# Designing a minibinder against a MarR-type protein

The target is a bacterial HTH marR-type domain-containing protein: MASTKIYDYIERIAELQRSDSRRCTAKYGLQPVQLEVLHYLSICNQFSDTAKALTEYLGQTKGSVSQTLKVLENKGYLNKVADLDDGRITHLQVTDSARQLLQKAIPSPQFNAASTMLSEQKNIQIESSLRELLQALLGANNMKTFGVCCSCRYNVHRGGSDYYCQLLKLPLHEKAVELICKEHQLPAE

The starting design is a minibinder of 64 residues: NEEEERRLLLSYLEAEYELWQEYYEVAGKASPEERKAIRERFREIAKALKERYDRELEEIRARQ

Computed backbone of the complex, before any changes:
Amino acid sequence: MASTKIYDYIERIAELQRSDSRRCTAKYGLQPVQLEVLHYLSICNQFSDTAKALTEYLGQTKGSVSQTLKVLENKGYLNKVADLDDGRITHLQVTDSARQLLQKAIPSPQFNAASTMLSEQKNIQIESSLRELLQALLGANNMKTFGVCCSCRYNVHRGGSDYYCQLLKLPLHEKAVELICKEHQLPAE
Amino acid sequence: NEEEERRLLLSYLEAEYELWQEYYEVAGKASPEERKAIRERFREIAKALKERYDRELEEIRARQ
């Protein structure tokens, strides 16, 4: 079945990426989960960059997440900054050092080499197909969890750079719609 | 009218986005003691920005 082959290919690709993450651990003294946390924080929106949102994203305990964040803060890879409006909300912000590390680690050099062996057209086709599969999988999980704002059922594009979130009842900056949101839900159809 | 309101909104969103990015950068690099004063200063700027937007929006609507 085509679905079985797709499932198998994804499993094999994930193992190769896990191998790349272990190499990063050896080089930078990071655990794979620590690299995953930095990456997530670099691409999520301001409503999804809290310890609570990160705990939901990782599926780990609050204590485990708290310890991971402490290590990353001590290494100079993230800062904890109070929300400008509500001081009880703490935002987790990646530092310039973390962004420089991420540029080198994600995508891995091995992944970039493989991608370069493919044509630009082929890479675009793969991206499109993977996006469609991801959207279908999110749909199968009751349209919950962490997707890009511009594909969210609550995102209303009113023309040009004018975006609005119906869930939060807020206008959205055009750069924000390219980020991952913890409240993301796919359209009903 | 409606186009004027949209242009005003987009200008406000750009200014607000830039202000919040600057706040997070400055507060992130500051000592814990300095962070409260930095946050208070940026809150005053954000308030002034919102008040200007609200006032200009009312002026546009009053011309209709």

The site has two patches. One combines the target's strand residues N79 to A82, H91 and Q93 with the acidic loop from D83 to G87 and nearby Q46. The other spans the target's R158 to D162 and P171 to K175. The binder's first helix reaches both patches, and its second meets the acidic loop.

Every structure and outcome here is computed, with nothing measured. Each step mutates the incumbent, the best design so far.

## 1. K29N and E44A

The binder's K29, in the first helix, and E44, in the second, have no lasting contact with the target. What happens when both lose their charge?

The variant comes out far behind in the prediction, with no reliable placement on the target. The contacts do not explain this, and the starting design stays.

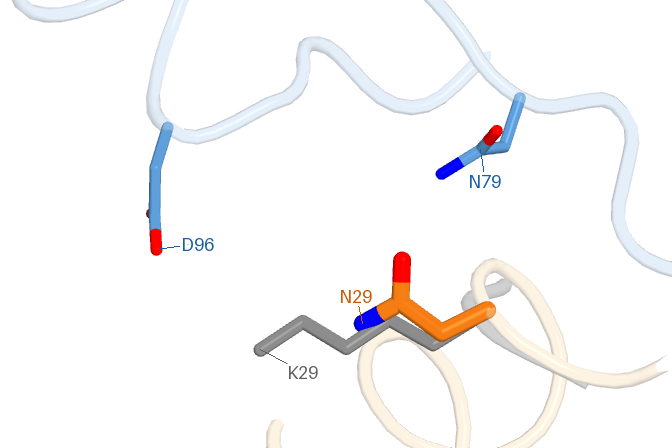
K29N near the target's N79 and D96, with the old side chain gray, the new one orange and target residues blue. These views use one predicted model apiece and draw its polar contacts as dashes; some don't hold up in repeat predictions, and the text doesn't count them.

## 2. L9I and Y23I

In the first helix, the binder's L9 rests against the target's P171, while Y23 covers V81 and L84 and hydrogen-bonds to the A82 backbone. How does isoleucine serve at both positions?

The prediction puts it far behind, and the binder cannot be docked with confidence. Isoleucine lacks tyrosine's reach and hydroxyl, a plausible cause, though either mutation could be responsible.

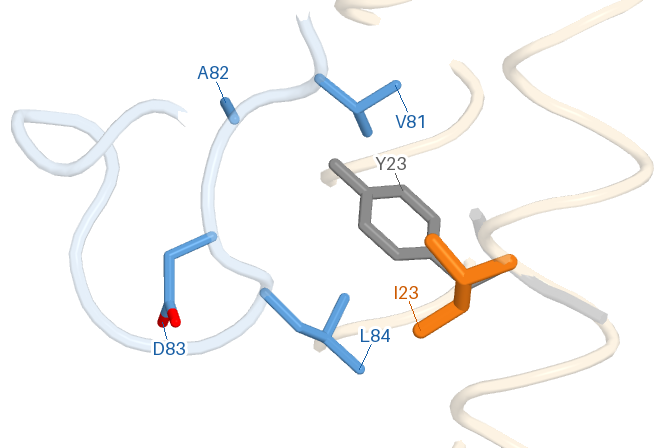
Y23I, laid onto the incumbent's pose, beside the target's V81, A82 and L84.

## 3. E14L and Y17D

Midway along the first helix, the binder's E14 hydrogen-bonds to the target's H173, and Y17 lies against H173 and K175. What follows from moving the acid to position 17 and placing leucine at 14?

This pair falls far behind in the prediction, and no dependable binding arrangement emerges. Removing a hydrogen-bonding group and an aromatic ring together probably leaves too little to hold H173.

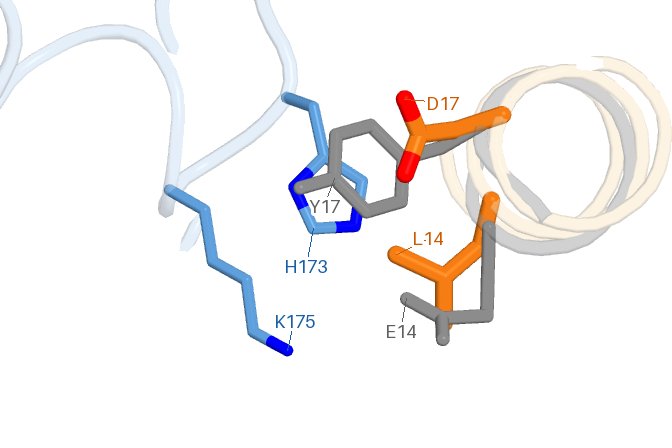
Y17D and E14L, laid onto the incumbent's pose, near the target's H173 and K175.

## 4. Y17N and Y24W

The binder's Y17 touches the target's H173 and K175. Two turns along, Y24 lies across V81, H91 and Q93, hydrogen-bonding to H91. What if one side chain shrinks and the other grows?

The variant comes out plainly behind in the prediction. N17 only grazes H173. W24 keeps the same neighbours but trades the H91 bond for a backbone hydrogen bond to Q93. The binder's L9 and L10 also lose their contacts, suggesting that the helix lifts from the second patch.

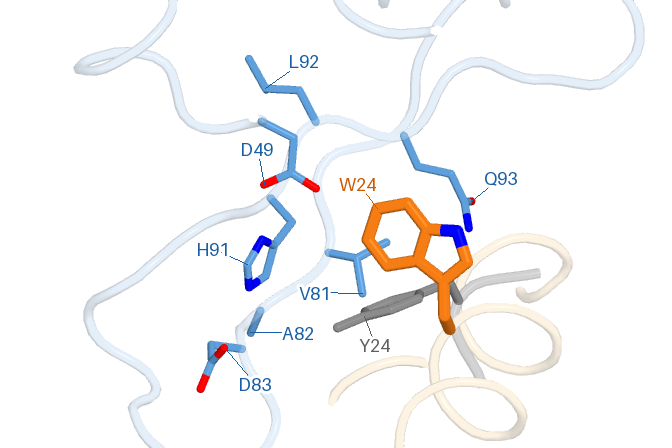
Y24W among the target's V81, H91 and Q93.

## 5. W20R and R52Q

The binder's W20, in the first helix, touches the target's Q46, L84 and D85, whereas R52 in the second has no regular partner. How do arginine and glutamine compare?

They come out plainly ahead in the prediction, and both join the new incumbent. R20 keeps contact with L84 and forms a salt bridge with D85, while Q52 stays unengaged. A positive charge plausibly suits this acidic loop, but neither mutation is tested alone.

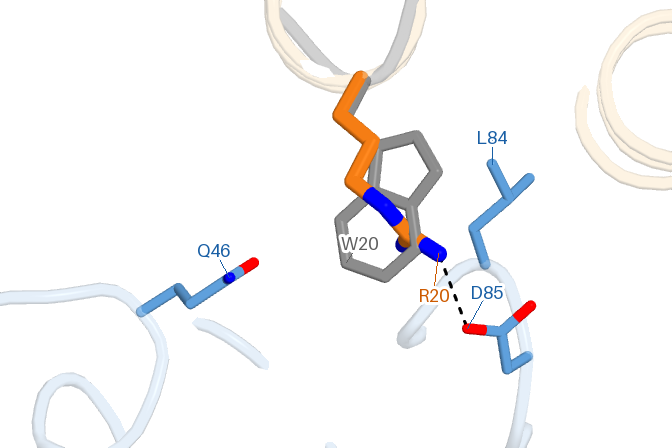
W20R beside the target's Q46, L84 and D85.

## 6. R35E and R39E

In the second helix, the binder's R35 brushes the target's N79 and K80. R39 leans on L84 and hydrogen-bonds to the backbone of D83 and L84. What does reversing both charges do?

The prediction is about level, so the incumbent stays. E35 disengages, and E39 just skims A82 and L84. The binder's R20 leaves D85 and hydrogen-bonds to Q46, its Y24 loses the H91 bond, and its A27 meets V81. The new contacts may offset the losses.

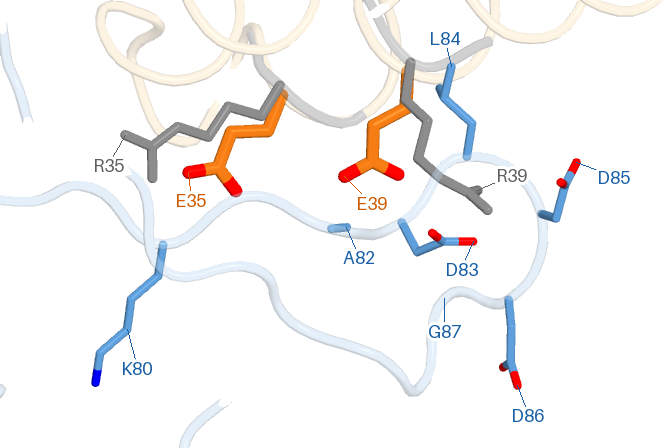
R39E and R35E near the target's K80, A82, D83 and L84.

## 7. L10H and Y17S

The binder's L10 sits against the target's D162, and Y17 against H173 and K175. How do more polar side chains fare here?

They land plainly behind in the prediction. H10 merely grazes S161, S17 keeps only H173, and the binder's R6 and E14 lose their hydrogen bonds. Reduced coverage of the second patch is the likely cost, consistent with the earlier replacements of Y17.

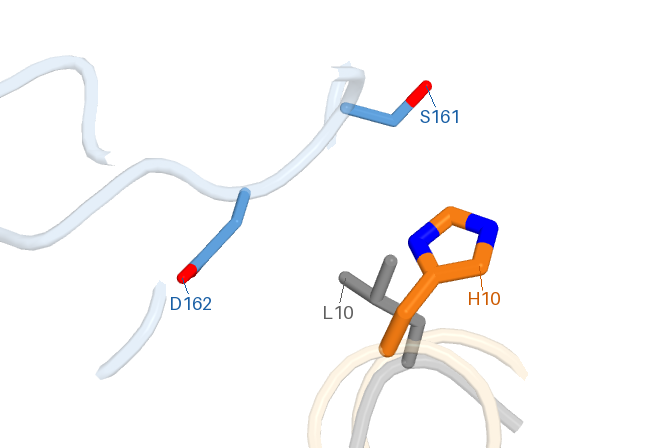
L10H beside the target's S161 and D162.

## 8. R6P and F42E

Early in the first helix, the incumbent's R6 hydrogen-bonds to the backbone of the target's R158. F42, in the second, lightly touches L84. What do proline and glutamate bring?

The result is plainly behind in the prediction. P6 has no lasting partner, and E42 remains at the fringe of L84. Proline may disturb the helix as well as removing the bond, and glutamate may be unwelcome near the acidic loop.

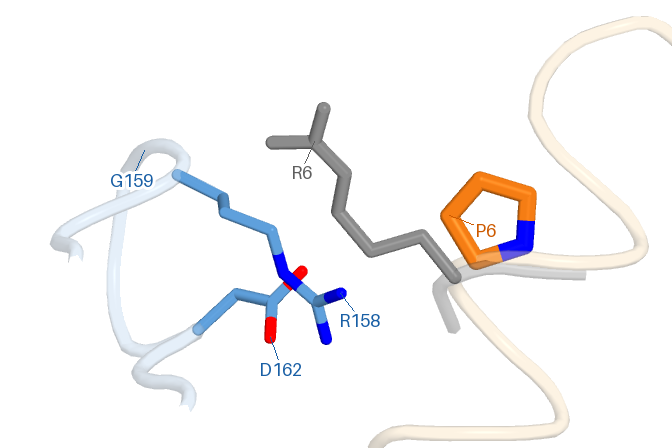
R6P near the target's R158, G159 and D162.

## 9. Y23M and G28Q

The binder's Y23 spans the target's V81 and L84 and bonds to the A82 backbone, while the backbone of G28 hydrogen-bonds to N79. What happens with flexible side chains at both positions?

The design comes out far behind in the prediction, without a trustworthy placement. Methionine cannot reproduce tyrosine's hydroxyl bond, and glutamine may crowd the close approach that glycine allows. Either could account for the result.

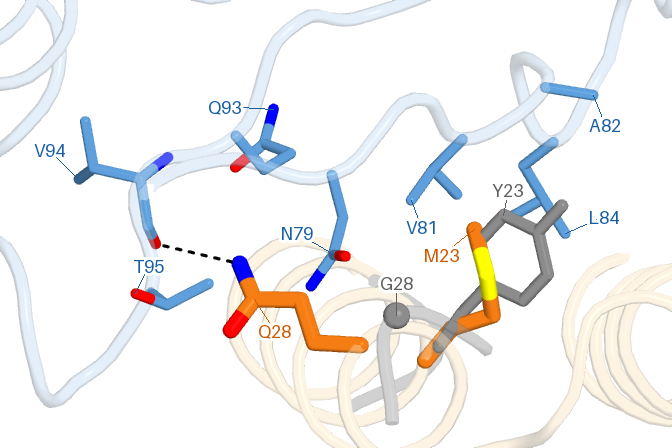
G28Q and Y23M near the target's N79, V81, A82 and L84.

## 10. R6Y and L9A

The binder's R6 bonds to the backbone of the target's R158, and L9 touches P171. How does a ring at 6 combine with a small side chain at 9?

The two designs are about even in the prediction, and the incumbent remains. Y6 hydrogen-bonds to the G159 backbone and rests against D162, while A9 loses touch with the target. The binder's Y24 and R35 gain hydrogen bonds at the first patch. Leucine's contact with P171 appears replaceable.

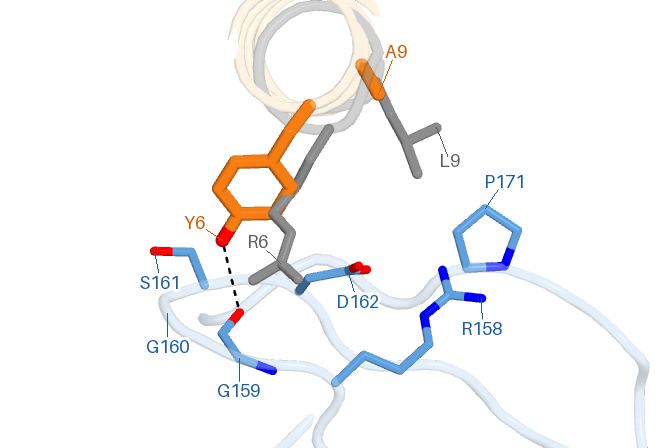
R6Y and L9A near the target's R158, G159, D162 and P171.

## 11. Y24W and R39L

The binder's Y24 covers the target's V81, H91 and Q93, and R39 bonds to the backbone of D83 and L84. What comes of making both more hydrophobic?

In the prediction, the pair comes out plainly behind. W24 again swaps the H91 bond for one to Q93. L39 touches L84 without hydrogen-bonding, and the binder's R43 loses its bond to the D85 backbone. Tryptophan, common to this step and step 4, may fit the strands less well, though it is never isolated.

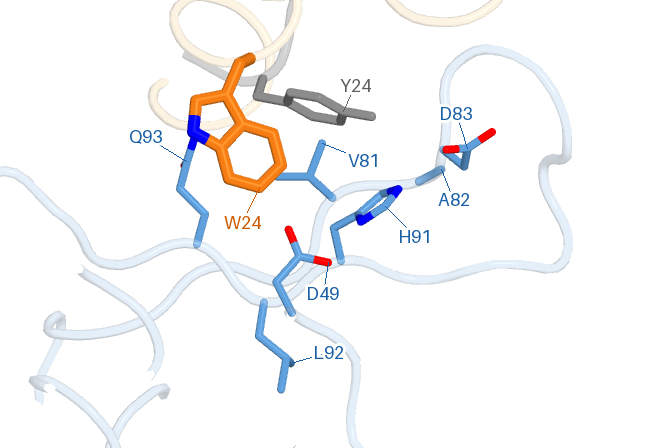
Y24W against the target's V81, H91 and Q93.

## 12. L9R and E14D

The binder's L9 touches the target's P171, while E14 hydrogen-bonds to H173 but sits near the like-charged E174. What do an added positive charge and a shorter acid do?

Together they come out plainly ahead in the prediction, and both are carried forward. R9 forms a salt bridge with D162, despite lying near the positive R158. D14 keeps the H173 bond without the close approach to E174. The binder's R6 gains a bond to the G159 backbone, and its L13 reaches H173. Better charge matching is a plausible explanation for the pair.

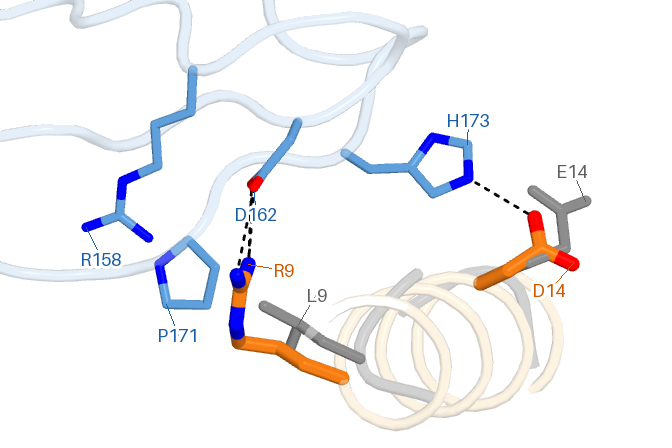
L9R and E14D near the target's R158, D162, P171 and H173.

## 13. L13Y and R39I

The binder's L13 nestles against the target's P171 and H173, and R39 bonds to the backbone of the acidic loop. How do tyrosine and isoleucine fit?

They finish far behind in the prediction. Y13 keeps only P171, I39 just brushes A82 and L84, and the binder's R6 and R43 each lose a backbone partner. Both patches seem to loosen. Since position 39 accepted glutamate in step 6, losing arginine may not be the whole explanation.

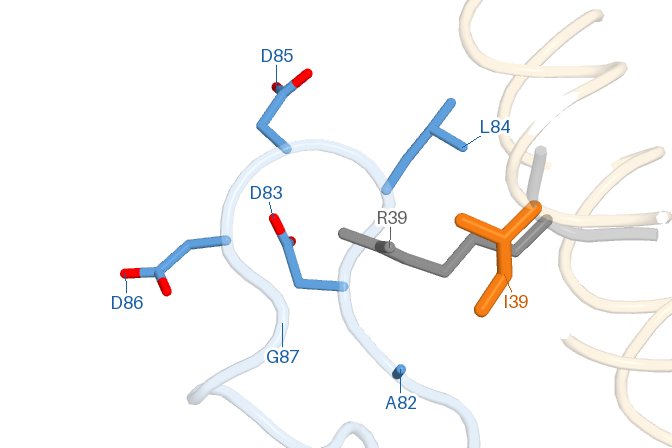
R39I beside the target's A82, D83 and L84.

## 14. A15L and Y24L

The binder's A15, in the first helix, has no regular target contact, while Y24 touches V81, H91 and Q93 and bonds to H91. What does leucine do at each?

The prediction shows little difference, leaving the incumbent in place. L15 stays unengaged, and L24 keeps tyrosine's neighbours without the hydrogen bond. A moderately sized nonpolar surface seems to matter more here than the hydroxyl.

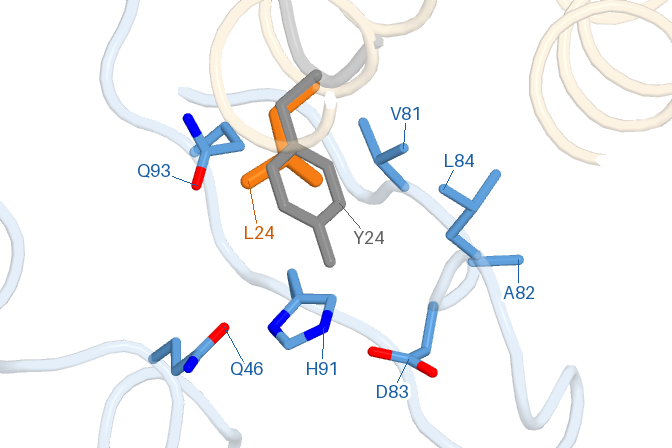
Y24L among the target's V81, H91 and Q93.

## 15. R20F and Y23K

The binder's R20 touches the target's L84 and pairs with D85, while Y23 meets V81, L84 and the A82 backbone. What if the ring and the positive charge trade places?

The exchange comes out far behind in the prediction, with the binder's position left uncertain. Every replacement of Y23 has ended this way, which suggests that the tyrosine matters, although each came with another mutation.

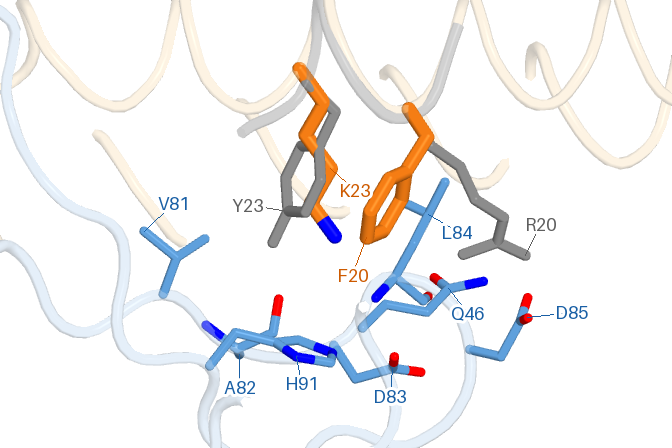
R20F and Y23K, laid onto the incumbent's pose, near the target's V81, A82, L84 and D85.

## 16. R20V and E40K

The binder's R20 meets the target's L84 and D85, and E40 in the second helix has no lasting partner. How do valine and lysine compare?

They come out roughly level in the prediction, and the incumbent stands. V20 only skims Q46 and L84, and K40 remains unengaged. As in step 6, the D85 salt bridge appears dispensable, so it may not explain the gain in step 5.

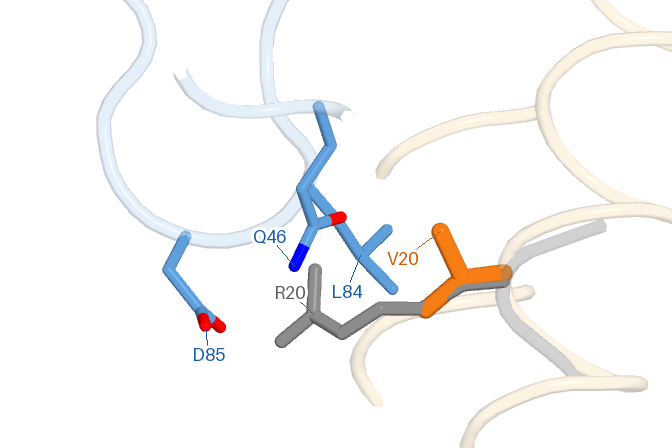
R20V near the target's Q46, L84 and D85.

## What the predictions favor

The best design comes from step 12 and carries L9R, E14D, W20R and R52Q: NEEEERRLRLSYLDAEYELRQEYYEVAGKASPEERKAIRERFREIAKALKEQYDRELEEIRARQ

It comes out far ahead of the start in the prediction, with a confidently modelled interface.

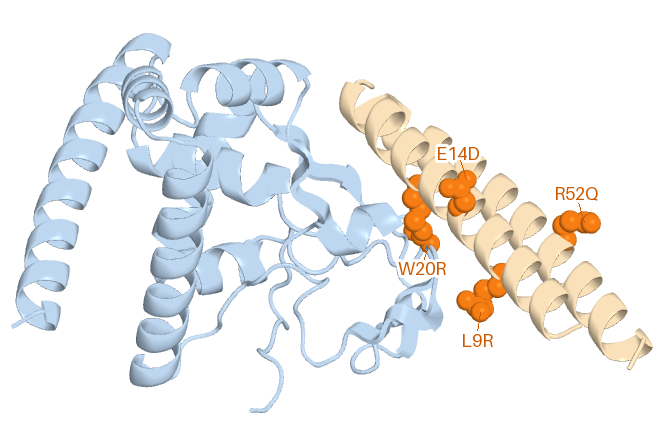
The final complex, with the target pale blue, the binder pale orange and side chains that differ from the start as orange spheres.

At the first patch, the predictions favor the binder's Y23, whose ring covers the target's V81 and L84 while it bonds to the A82 backbone. Position 24 takes tyrosine or leucine against V81, H91 and Q93, and glycine at 28 allows a backbone bond to N79. The binder's R20, R39 and R43 engage the acidic loop, though 20 and 39 tolerate some alternatives. Its K29 pairs with the target's D96 in the final model.

At the second patch, they favor arginines at binder positions 6 and 9 facing the target's D162, with tyrosine tolerated at 6 and alanine at 9. Leucines at 10 and 13 cover D162, P171 and H173. A short acid at 14 bonds to H173, Y17 spans H173 and K175, and E18 pairs with K175.

Because the mutations come in pairs, the cautions are inferences. The predictions argue against replacing Y23, shrinking Y17, placing tryptophan at 24 or proline at 6, and enlarging L13 or G28. They also disfavor the variants with leucine or isoleucine at 39, where the binder meets the backbone of the target's acidic loop.